A nanobody against a leucine-rich repeat protein

The target is a leucine-rich repeat domain-containing protein from Flavobacteriia, possibly one domain of the full protein.

Target sequence: MPELNDAGLAYYLRDVIGINMLDLNETEITNEAIKILTTLLYIDELQLKGCVKIDDACIPDLNKLVSLKFLHLKDTSITIDGILQLKDLTDLSTLLFSVDDIAVIKDKMLLLQEMLPDCNFVVNGTPYVF

Starting nanobody: EVQLVESGGGLVQAGDSLRLSCTASGRTSSIKLMAWFRQAPGKEREFVSVISLITGKTDYADSVRGRFSISADSAKNTVYLQMNSLKPEDTAVYYCAVVKSPVVVRKGLESAADHWGQGTQVTVSS

Predicted structure:
């Protein structure tokens, strides 16, 4: 899977209309792969750990995946400012991501908790304690 | 378990409209998709339409696209099939089905179905 790119993903999903869990960790996919996922009738869990070619430009498409319950964004180029735009993921119960400096994000984490009050956050590999 | 009850079938003339409904009860929390299939006399059961109860996204068989519309009331666990511009070829028993499978492909949707309704007859006369 590490060599998987957008074209490979499109091929794997060519007949798939719904999937509970998709593990794309450490792959070569880009923001365009997220657009491919918006064609699914549902997806519950999406793992994108280490997808370094994914950044905040994919946020509008991620926000269309409204069935997500689990989203893993650690070690991507997505920022906490991008994550604060995921307002439509109201079923999300777990969100994992990374930040450069955890000491300076408290106000943004409070906004995120207000936006997704039933979601558990894991920041830099550790459950975030408010 | 899940129980499915279809209603709304009947006898209509070609060109008429008809609205089917299907209500799911019991253990409904894991339902991902609800779908309509139909079976004409002497033919195999065929896919008609599907909707995600979670996302509202839909898909249709080519033979009904543009004429039929599927919708859902997720609060009531009910799906509707609005059938417009009916043709004699639409005559069939219409079945509601639910899908809970972890991976679903289009051509495998029938075999992935976990529960089926008893069916409701639609007859379209010329």
């Amino acid at each position: 899977m590490p060599e998987l790119n957008d074209a490979g993903l499109a091929y794997y999903l060519r007949d798939v209309i719904g999937i509970n869990m998709l593990d794309l960790n450490e792959t070569e996919i880009t923001n365009e792969a997220i657009k491919i996922l918006t064609t699914l009738l549902y997806i519950d869990e999406l793992q994108l750990k280490g997808c370094v070619k994914i950044d905040d430009a994919c946020i509008p498409d991620l926000n269309k995946l409204v069935s997500l319950k689990f989203l893993h964004l650690k070690d991507t180029s997505i920022t906490i400012d991008g994550i604060l735009q995921l307002k439509d993921l109201t079923d999300l119960s777990t969100l994992l991501f990374s930040v450069d400096d955890i000491a300076v994000i408290k106000d943004k984490m409070l906004l995120l908790q207000e936006m997704l009050p039933d979601c558990n956050f894991v920041v830099n590999g550790t459950p975030y304690v408010f | 378990e899940v129980q499915l009850v279809e209603s709304g079938g009947g006898l209509v003339q070609a060109g008429d409209s008809l609205r089917l409904s299907c209500t799911a009860s019991g253990r409904t929390s894991s339902i991902k998709l609800m779908a309509w299939f139909r079976q004409a006399p002497g033919k195999e059961r065929e896919f008609v339409s599907v909707i995600s109860l979670i996302t509202g996204k839909t898909d249709y068989a080519d033979s009904v696209r543009g004429r039929f519309s599927i919708s859902a009331d997720s609060a009531k666990n009910t799906v509707y099939l609005q059938m417009n511009s009916l043709k004699p070829e639409d005559t069939a028993v219409y079945y509601c089905a639910v899908v809970k499978s972890p991976v679903v492909v289009r051509k495998g949707l029938e075999s992935a179905a976990d529960h089926w309704g008893q069916g409701t007859q639609v007859t379209v006369s010329s």

Residues are numbered sequentially along each chain, with no antibody numbering scheme. The structures and binding effects described here may be plausible, but all are computed and none is measured.

The nanobody starts out holding neighboring patches of the target. From CDR1 and CDR2, Lys32, Leu33, Val50, Ser52, Thr55 and Lys57 gather around the target's Leu41 and Tyr42 loop, and Lys32 forms a salt bridge with the target's Asp44. CDR3 runs along the target's short strand and flanking residues, Asp15 to Asn20, pairing backbone to backbone through Pro102, Val104 and Arg106. Each variant is made from the baseline, the best design so far, and compared with it.

What does I54S do in CDR2? Predicted binding is stronger. The binder's Ile54 rests against the target's Ser67, whereas serine only grazes Ser67 and Tyr42. Since the gain comes with less contact, a small polar residue probably suits this spot better than a bulky hydrophobic one. I54S enters the baseline.

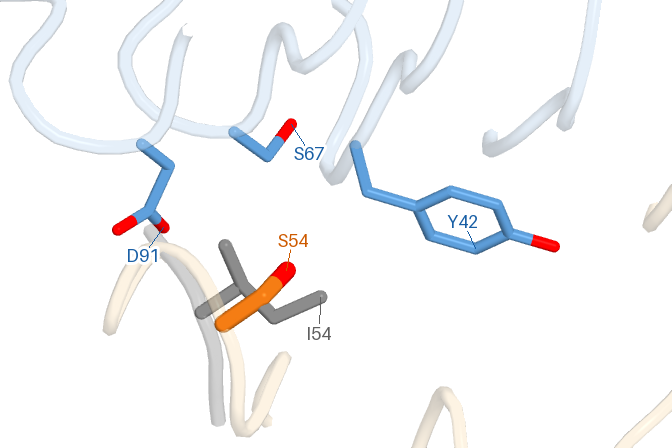
I54S beside the target's Tyr42, Ser67 and Asp91, with the old side chain gray, the new one orange and target residues blue. In every panel, a dashed line is a polar contact in that particular model; only those that persist from model to model count as bonds in the text.

How do L53I, S101N and L109I fare together? The variant is a poorer predicted binder and is set aside. Binder position 53 has no lasting contact either way, Asn101 keeps serine's backbone hydrogen bond to the target's Tyr42, and Ile109 sits more firmly against the target's Ile17 than leucine does. These contacts do not explain the loss.

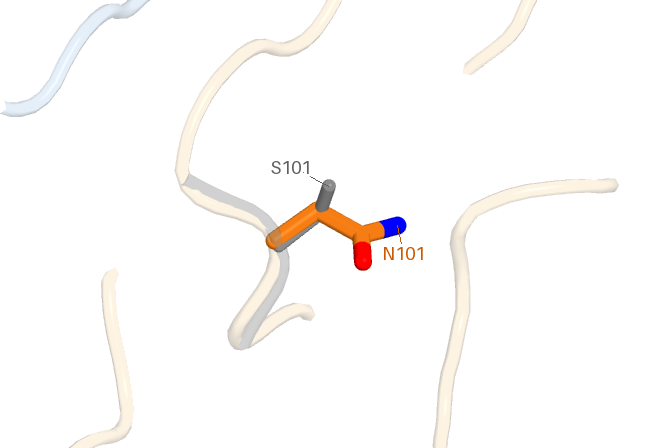
S101N, with no target residue near enough to be drawn.

What about P102E, V103P and R106K in CDR3? Predicted binding is essentially unchanged, so the baseline stays. Like proline, Glu102 bonds to the backbone of the target's Asn20, and it adds contact with Ile19 and a hydrogen bond to Tyr42. Pro103 and Lys106 keep their predecessors' contacts with the target's Ile19 and Asp15. The binder's Leu109 settles against Ile17, but its Ser101 loses the bond to Tyr42, so gains and losses may cancel.

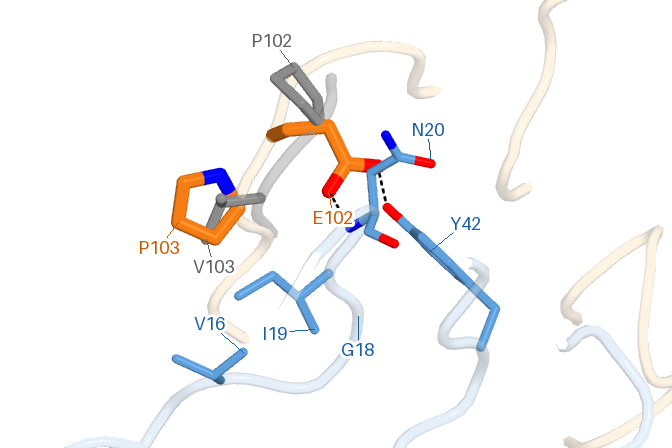
P102E and V103P with the target's Val16, Gly18, Ile19, Asn20 and Tyr42.

What happens when K57L replaces a charged CDR2 side chain with a hydrophobic one? Predicted binding stays about the same, and the change is not kept. The binder's Lys57 hydrogen-bonds to the backbone of the target's Thr38 and Leu40 and lies against Leu41. Leucine keeps only the Leu41 contact, and the binder's Thr55 slips off Tyr42. Lysine's bonds thus seem dispensable, at least when a hydrophobic side chain still covers Leu41.

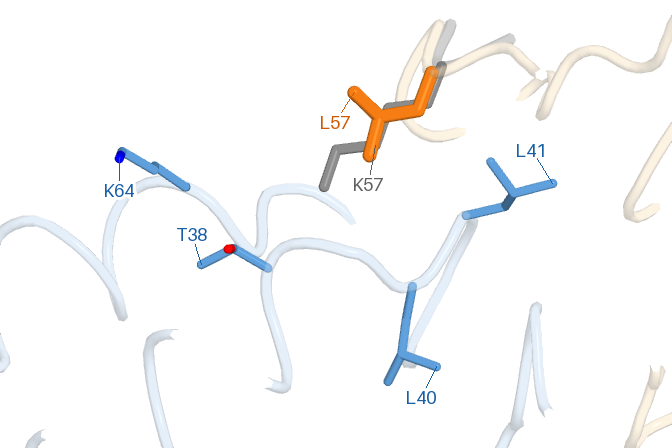
K57L among the target's Thr38, Leu40, Leu41 and Lys64.

Where do K32Y, P102D and R106G lead? They are expected to hurt, and are dropped. In the baseline, the binder's Lys32 engages the target's Asn20, Tyr42 and Asp44, while Pro102 and Arg106 pair with the target's backbone at Asn20 and Asp15. The variant cannot be placed reliably, so its contacts are unknown. Losing the salt bridge or loosening CDR3 with glycine could each contribute.

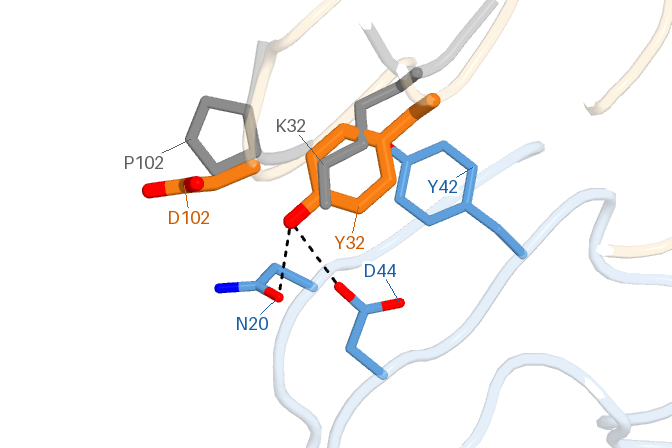
K32Y and P102D with the target's Asn20, Tyr42 and Asp44.

What is the effect of L33Q, K57D and K107I? Predicted binding is much weaker, and the baseline stands. Again there is no trustworthy pose. The binder's Lys107 has no regular contact to lose, but Leu33 and Lys57 both cover the target's Leu41. Polar glutamine and short, charged aspartate are plausibly poor partners for that hydrophobic side chain, though their effects cannot be separated.

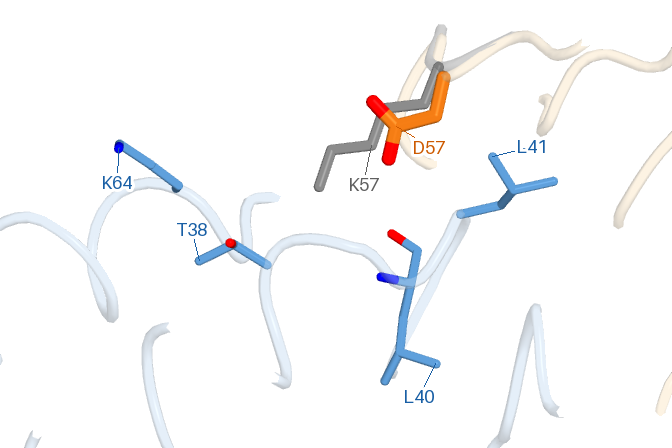
K57D, overlaid on the baseline's pose, with the target's Thr38, Leu40, Leu41 and Lys64.

How does CDR3 respond to V103E, K107R and A113V? Predicted binding is improved. Where Val103 leans on the target's Ile19, Glu103 pairs with the backbone of Asn20, taking over from the binder's Pro102. Position 107, previously free, now pairs with the backbone of the target's Asp15. The binder's Leu109 also meets Ile17, while position 113 stays out of contact. CDR3 appears to have slid along the strand by one residue, into an alignment that may fit better. No single change can be credited, and all three join the baseline.

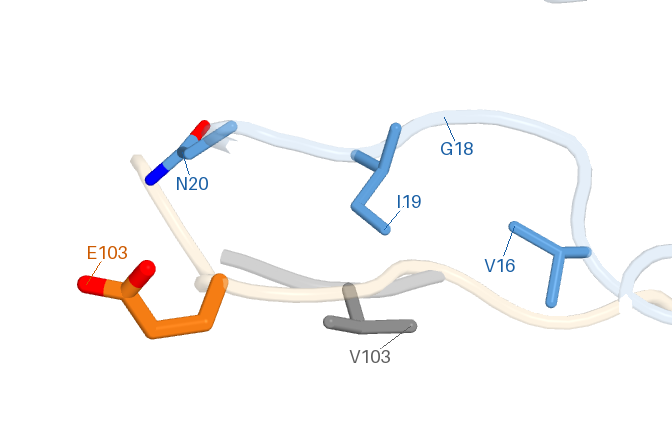
V103E with the target's Val16, Gly18, Ile19 and Asn20.

What does P102A do on its own? Predicted binding is reduced, so proline stays. The backbone of the binder's Pro102 bonds to the target's Asn20 and Tyr42, whereas alanine lies against Asn20 and pairs with its backbone, as in the starting alignment. The binder's Lys32 gains a bond to Asn20 and moves away from the like charge of the target's Lys69, but Leu109 leaves Ile17. In this setting, proline's rigidity may help hold the newer alignment.

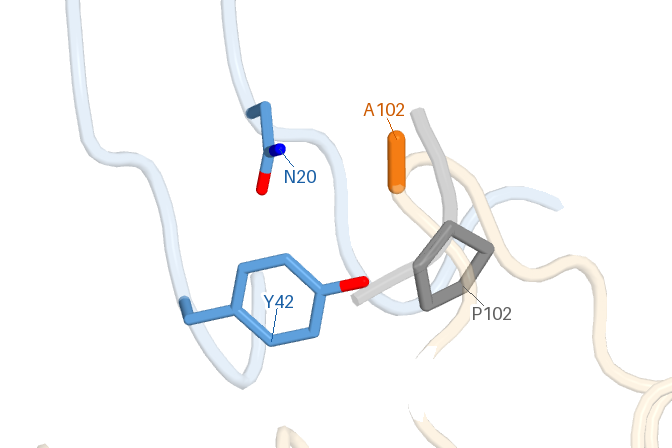
P102A beside the target's Asn20 and Tyr42.

And the adjacent changes P102L, E103R and V104T? This variant is a poorer predicted binder and is not kept. Leu102 pairs with the backbone of the target's Asn20, and Arg103 gives up that role to lie on Ile19. Thr104 trades valine's hydrophobic contacts with the target's Val16 and Ile19 for backbone bonds to Ile17 and Gly18, contact with Ile17 and a bond to Tyr42. The binder's Leu109 loses Ile17. This resembles the starting alignment, which may explain the decline despite the new bonds.

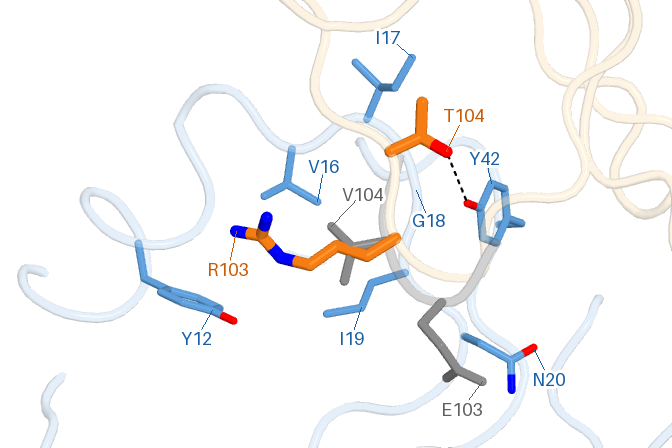
V104T and E103R with the target's Tyr12, Val16 to Asn20, and Tyr42.

What follows from T55E in CDR2? It is expected to hurt badly, and threonine is retained. The binder's Thr55 hydrogen-bonds to the backbone of the target's Leu41 and nestles among Tyr42, Val66 and Ser67. With glutamate, no dependable pose emerges. A longer, charged side chain probably fits poorly here, and it lacks a hydroxyl to donate to the backbone.

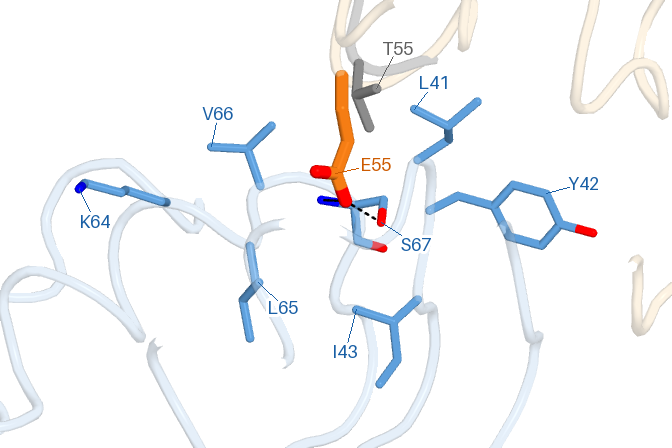
T55E with the target's Leu41 to Ile43 and Lys64 to Ser67.

How does K32Y behave alone? Predicted binding is far weaker, and lysine stays. The binder's Lys32 lies against the target's Tyr42 and forms the salt bridge with Asp44, although it is also near the positive Lys69. Tyrosine touches Asn20 and Tyr42 but cannot form that bridge. In CDR3, Pro102 returns to pairing with the target's Asn20 and Arg106 meets Ile17. The salt bridge seems worth much more than added aromatic contact, which may also help explain the earlier variant containing K32Y.

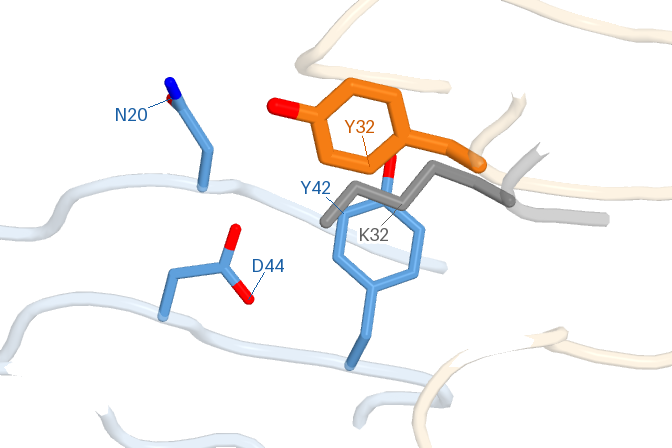
K32Y with the target's Asn20, Tyr42 and Asp44.

What comes of combining K100M, P102A and G108D? Predicted binding is much stronger, and all three enter the baseline. Binder positions 100 and 108 make no sustained contact before or after, and Ala102 only brushes the target's Asn20 and Tyr42, where proline has hydrogen bonds. The binder's Val105 gains contact with Gly18, while Leu109 loses Ile17. These shifts hardly explain so large a gain. Because P102A alone reduces predicted binding, the benefit probably involves one or both of its companions, perhaps through the loop's shape or more negative charge.

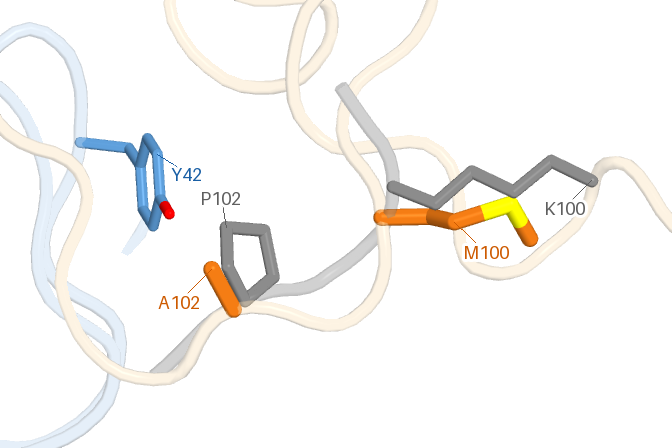
P102A and K100M with the target's Tyr42.

What does L33F do in CDR1? It makes a much poorer predicted binder, so leucine remains. Both side chains contact the target's Leu41 and Tyr42. In CDR3, the binder's Ala102 and Val105 gain contacts with Tyr42, and Val105 loses Gly18. The contacts give no clear cause, but the larger ring may crowd the interface and disturb the neighboring loop.

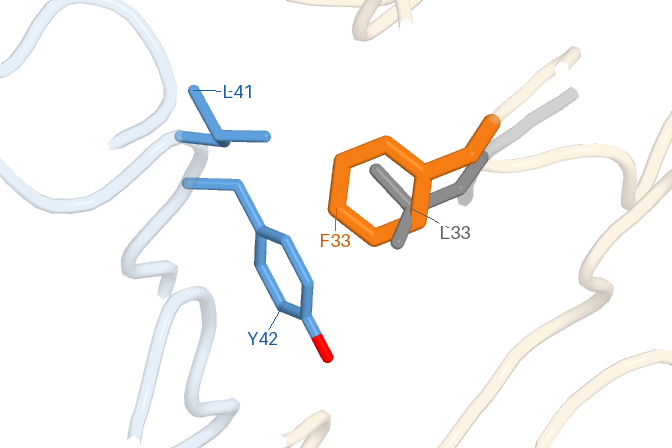
L33F beside the target's Leu41 and Tyr42.

What happens with V105P, in the middle of CDR3? Predicted binding is sharply reduced, and valine is kept. The binder's Val105 both touches and pairs backbones with the target's Ile17 and Gly18, while proline merely skims Asp15 and Ile17. The binder's Glu103 loses its pairing with Asn20, and Val104 leaves Val16 and Ile19. New bonds from Ser101 and Ala102 do not compensate. Proline has no backbone NH to donate, so it probably breaks the strand pairing at its center.

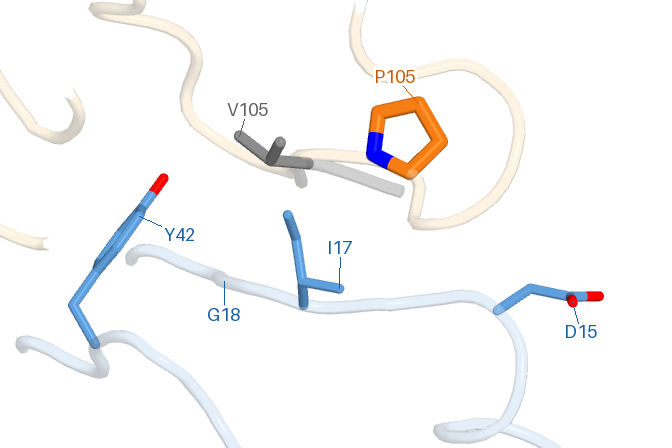
V105P with the target's Asp15, Ile17, Gly18 and Tyr42.

How does V105P fare alongside T58N and E103A? Predicted binding is again far weaker, and none is adopted. Binder position 58 only grazes the target's Leu41 either way. Ala103 loses glutamate's bonds to Asn20, and Pro105 loses valine's hold on Ile17 and Gly18. The binder's Arg107 releases Asp15 and Val104 leaves Val16 and Ile19, while positions 101, 102 and 104 resume bonds seen in the starting design. Given its effect alone, V105P could account for the loss.

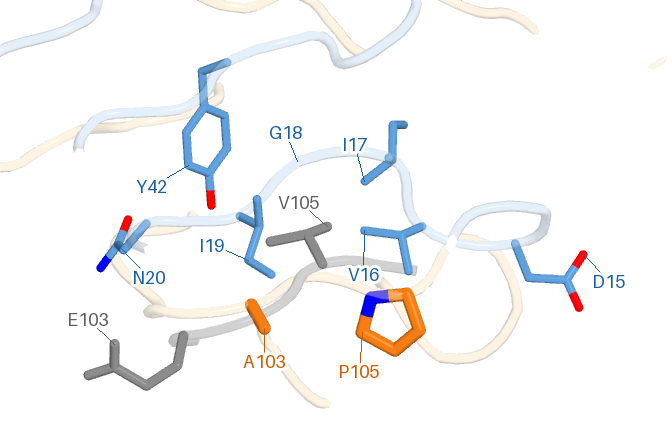
V105P and E103A with the target's Asp15 to Asn20 and Tyr42.

What about L53T, E103D and S111E? They leave predicted binding about level and are not carried forward. The binder's Asp103 reproduces glutamate's backbone pairing and additional hydrogen bond with the target's Asn20, while positions 53 and 111 remain out of steady contact. Either acidic side chain appears able to serve at 103.

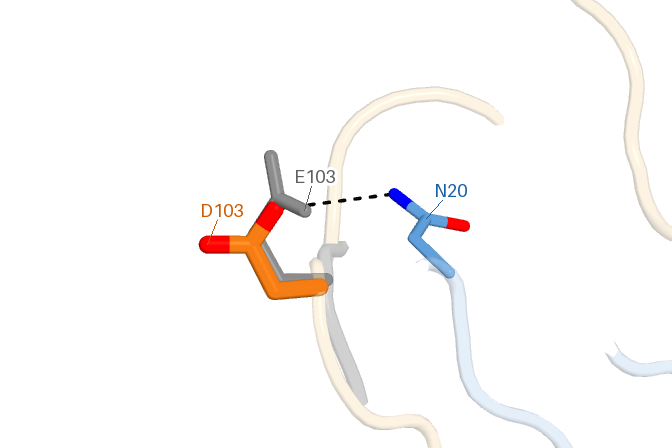
E103D beside the target's Asn20.

What does the polar-for-polar change T55N do? It is expected to hurt greatly, so threonine stays. The binder's Asn55 preserves the bond to the backbone of the target's Leu41 and the contact with Val66, but loses Tyr42 and Ser67. Ala102 and Val105 in CDR3 pick up Tyr42 instead. Together with T55E, this suggests that threonine's compact, branched shape matters and that a hydrogen bond alone is not enough.

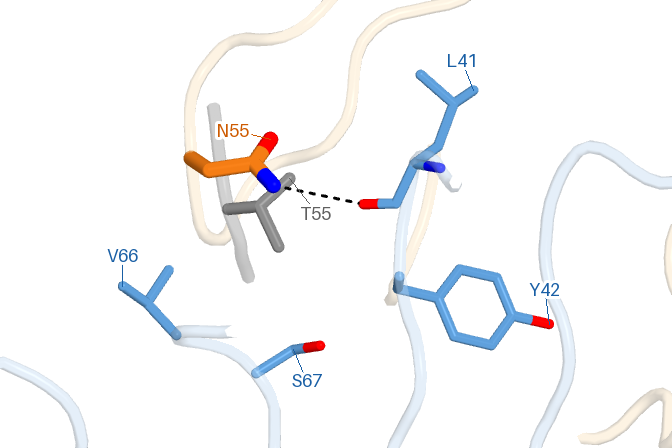
T55N with the target's Leu41, Tyr42, Val66 and Ser67.

How do L33I, E103D and L109P work together? Predicted binding is weaker, and the baseline holds. The binder's Ile33 keeps leucine's contact with the target's Tyr42 but loses Leu41. Asp103 keeps the bonds to Asn20, and Pro109 gives up a faint touch on Ile17. Since E103D also appears in a neutral variant, the uncovered Leu41 or a proline-constrained loop is the likelier cause.

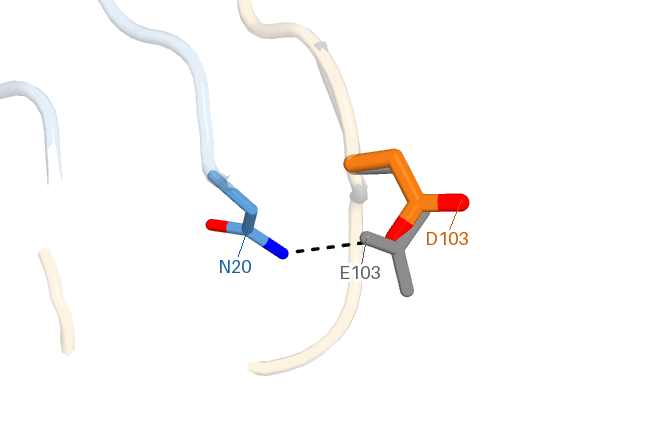
E103D next to the target's Asn20.

The best design overall carries I54S, K100M, P102A, V103E, K107R, G108D and A113V. It is a far better predicted binder than the starting nanobody, and its interface is modelled with confidence.

Final nanobody: EVQLVESGGGLVQAGDSLRLSCTASGRTSSIKLMAWFRQAPGKEREFVSVISLSTGKTDYADSVRGRFSISADSAKNTVYLQMNSLKPEDTAVYYCAVVMSAEVVRRDLESAVDHWGQGTQVTVSS

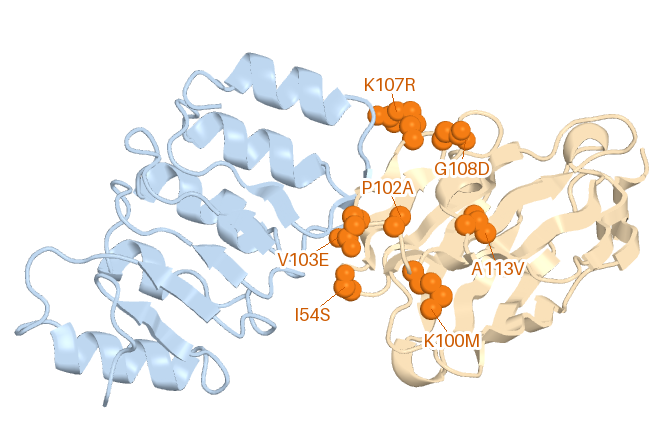
The final complex, with the target pale blue, the binder pale orange and side chains that differ from the start shown as orange spheres.

So what does this target want from a binder? Around its Leu41 and Tyr42 loop, the predictions favor a close fit: Lys32 to reach the target's Asp44, leucine at 33, and threonine at 55 to bond to the backbone while fitting against Tyr42, Val66 and Ser67. Small, polar serine is preferred to isoleucine at 54. The binder's Val50, Ser52 and Lys57 complete the cover over Leu41, with leucine tolerated at 57.

Along the target's strand, the predictions favor an extended CDR3 in the shifted alignment. Glutamate or aspartate at 103 bonds to Asn20, Val104 lies against Val16 and Ile19, Val105 pairs with Ile17 and Gly18, and Arg107 bonds to the backbone of Arg14 and Asp15. Met100, Ala102 and Asp108 are favored as a set, despite making little direct contact. The changes to avoid are tyrosine at 32, phenylalanine at 33, glutamate or asparagine at 55, and proline at 105, each of which greatly weakens predicted binding on its own.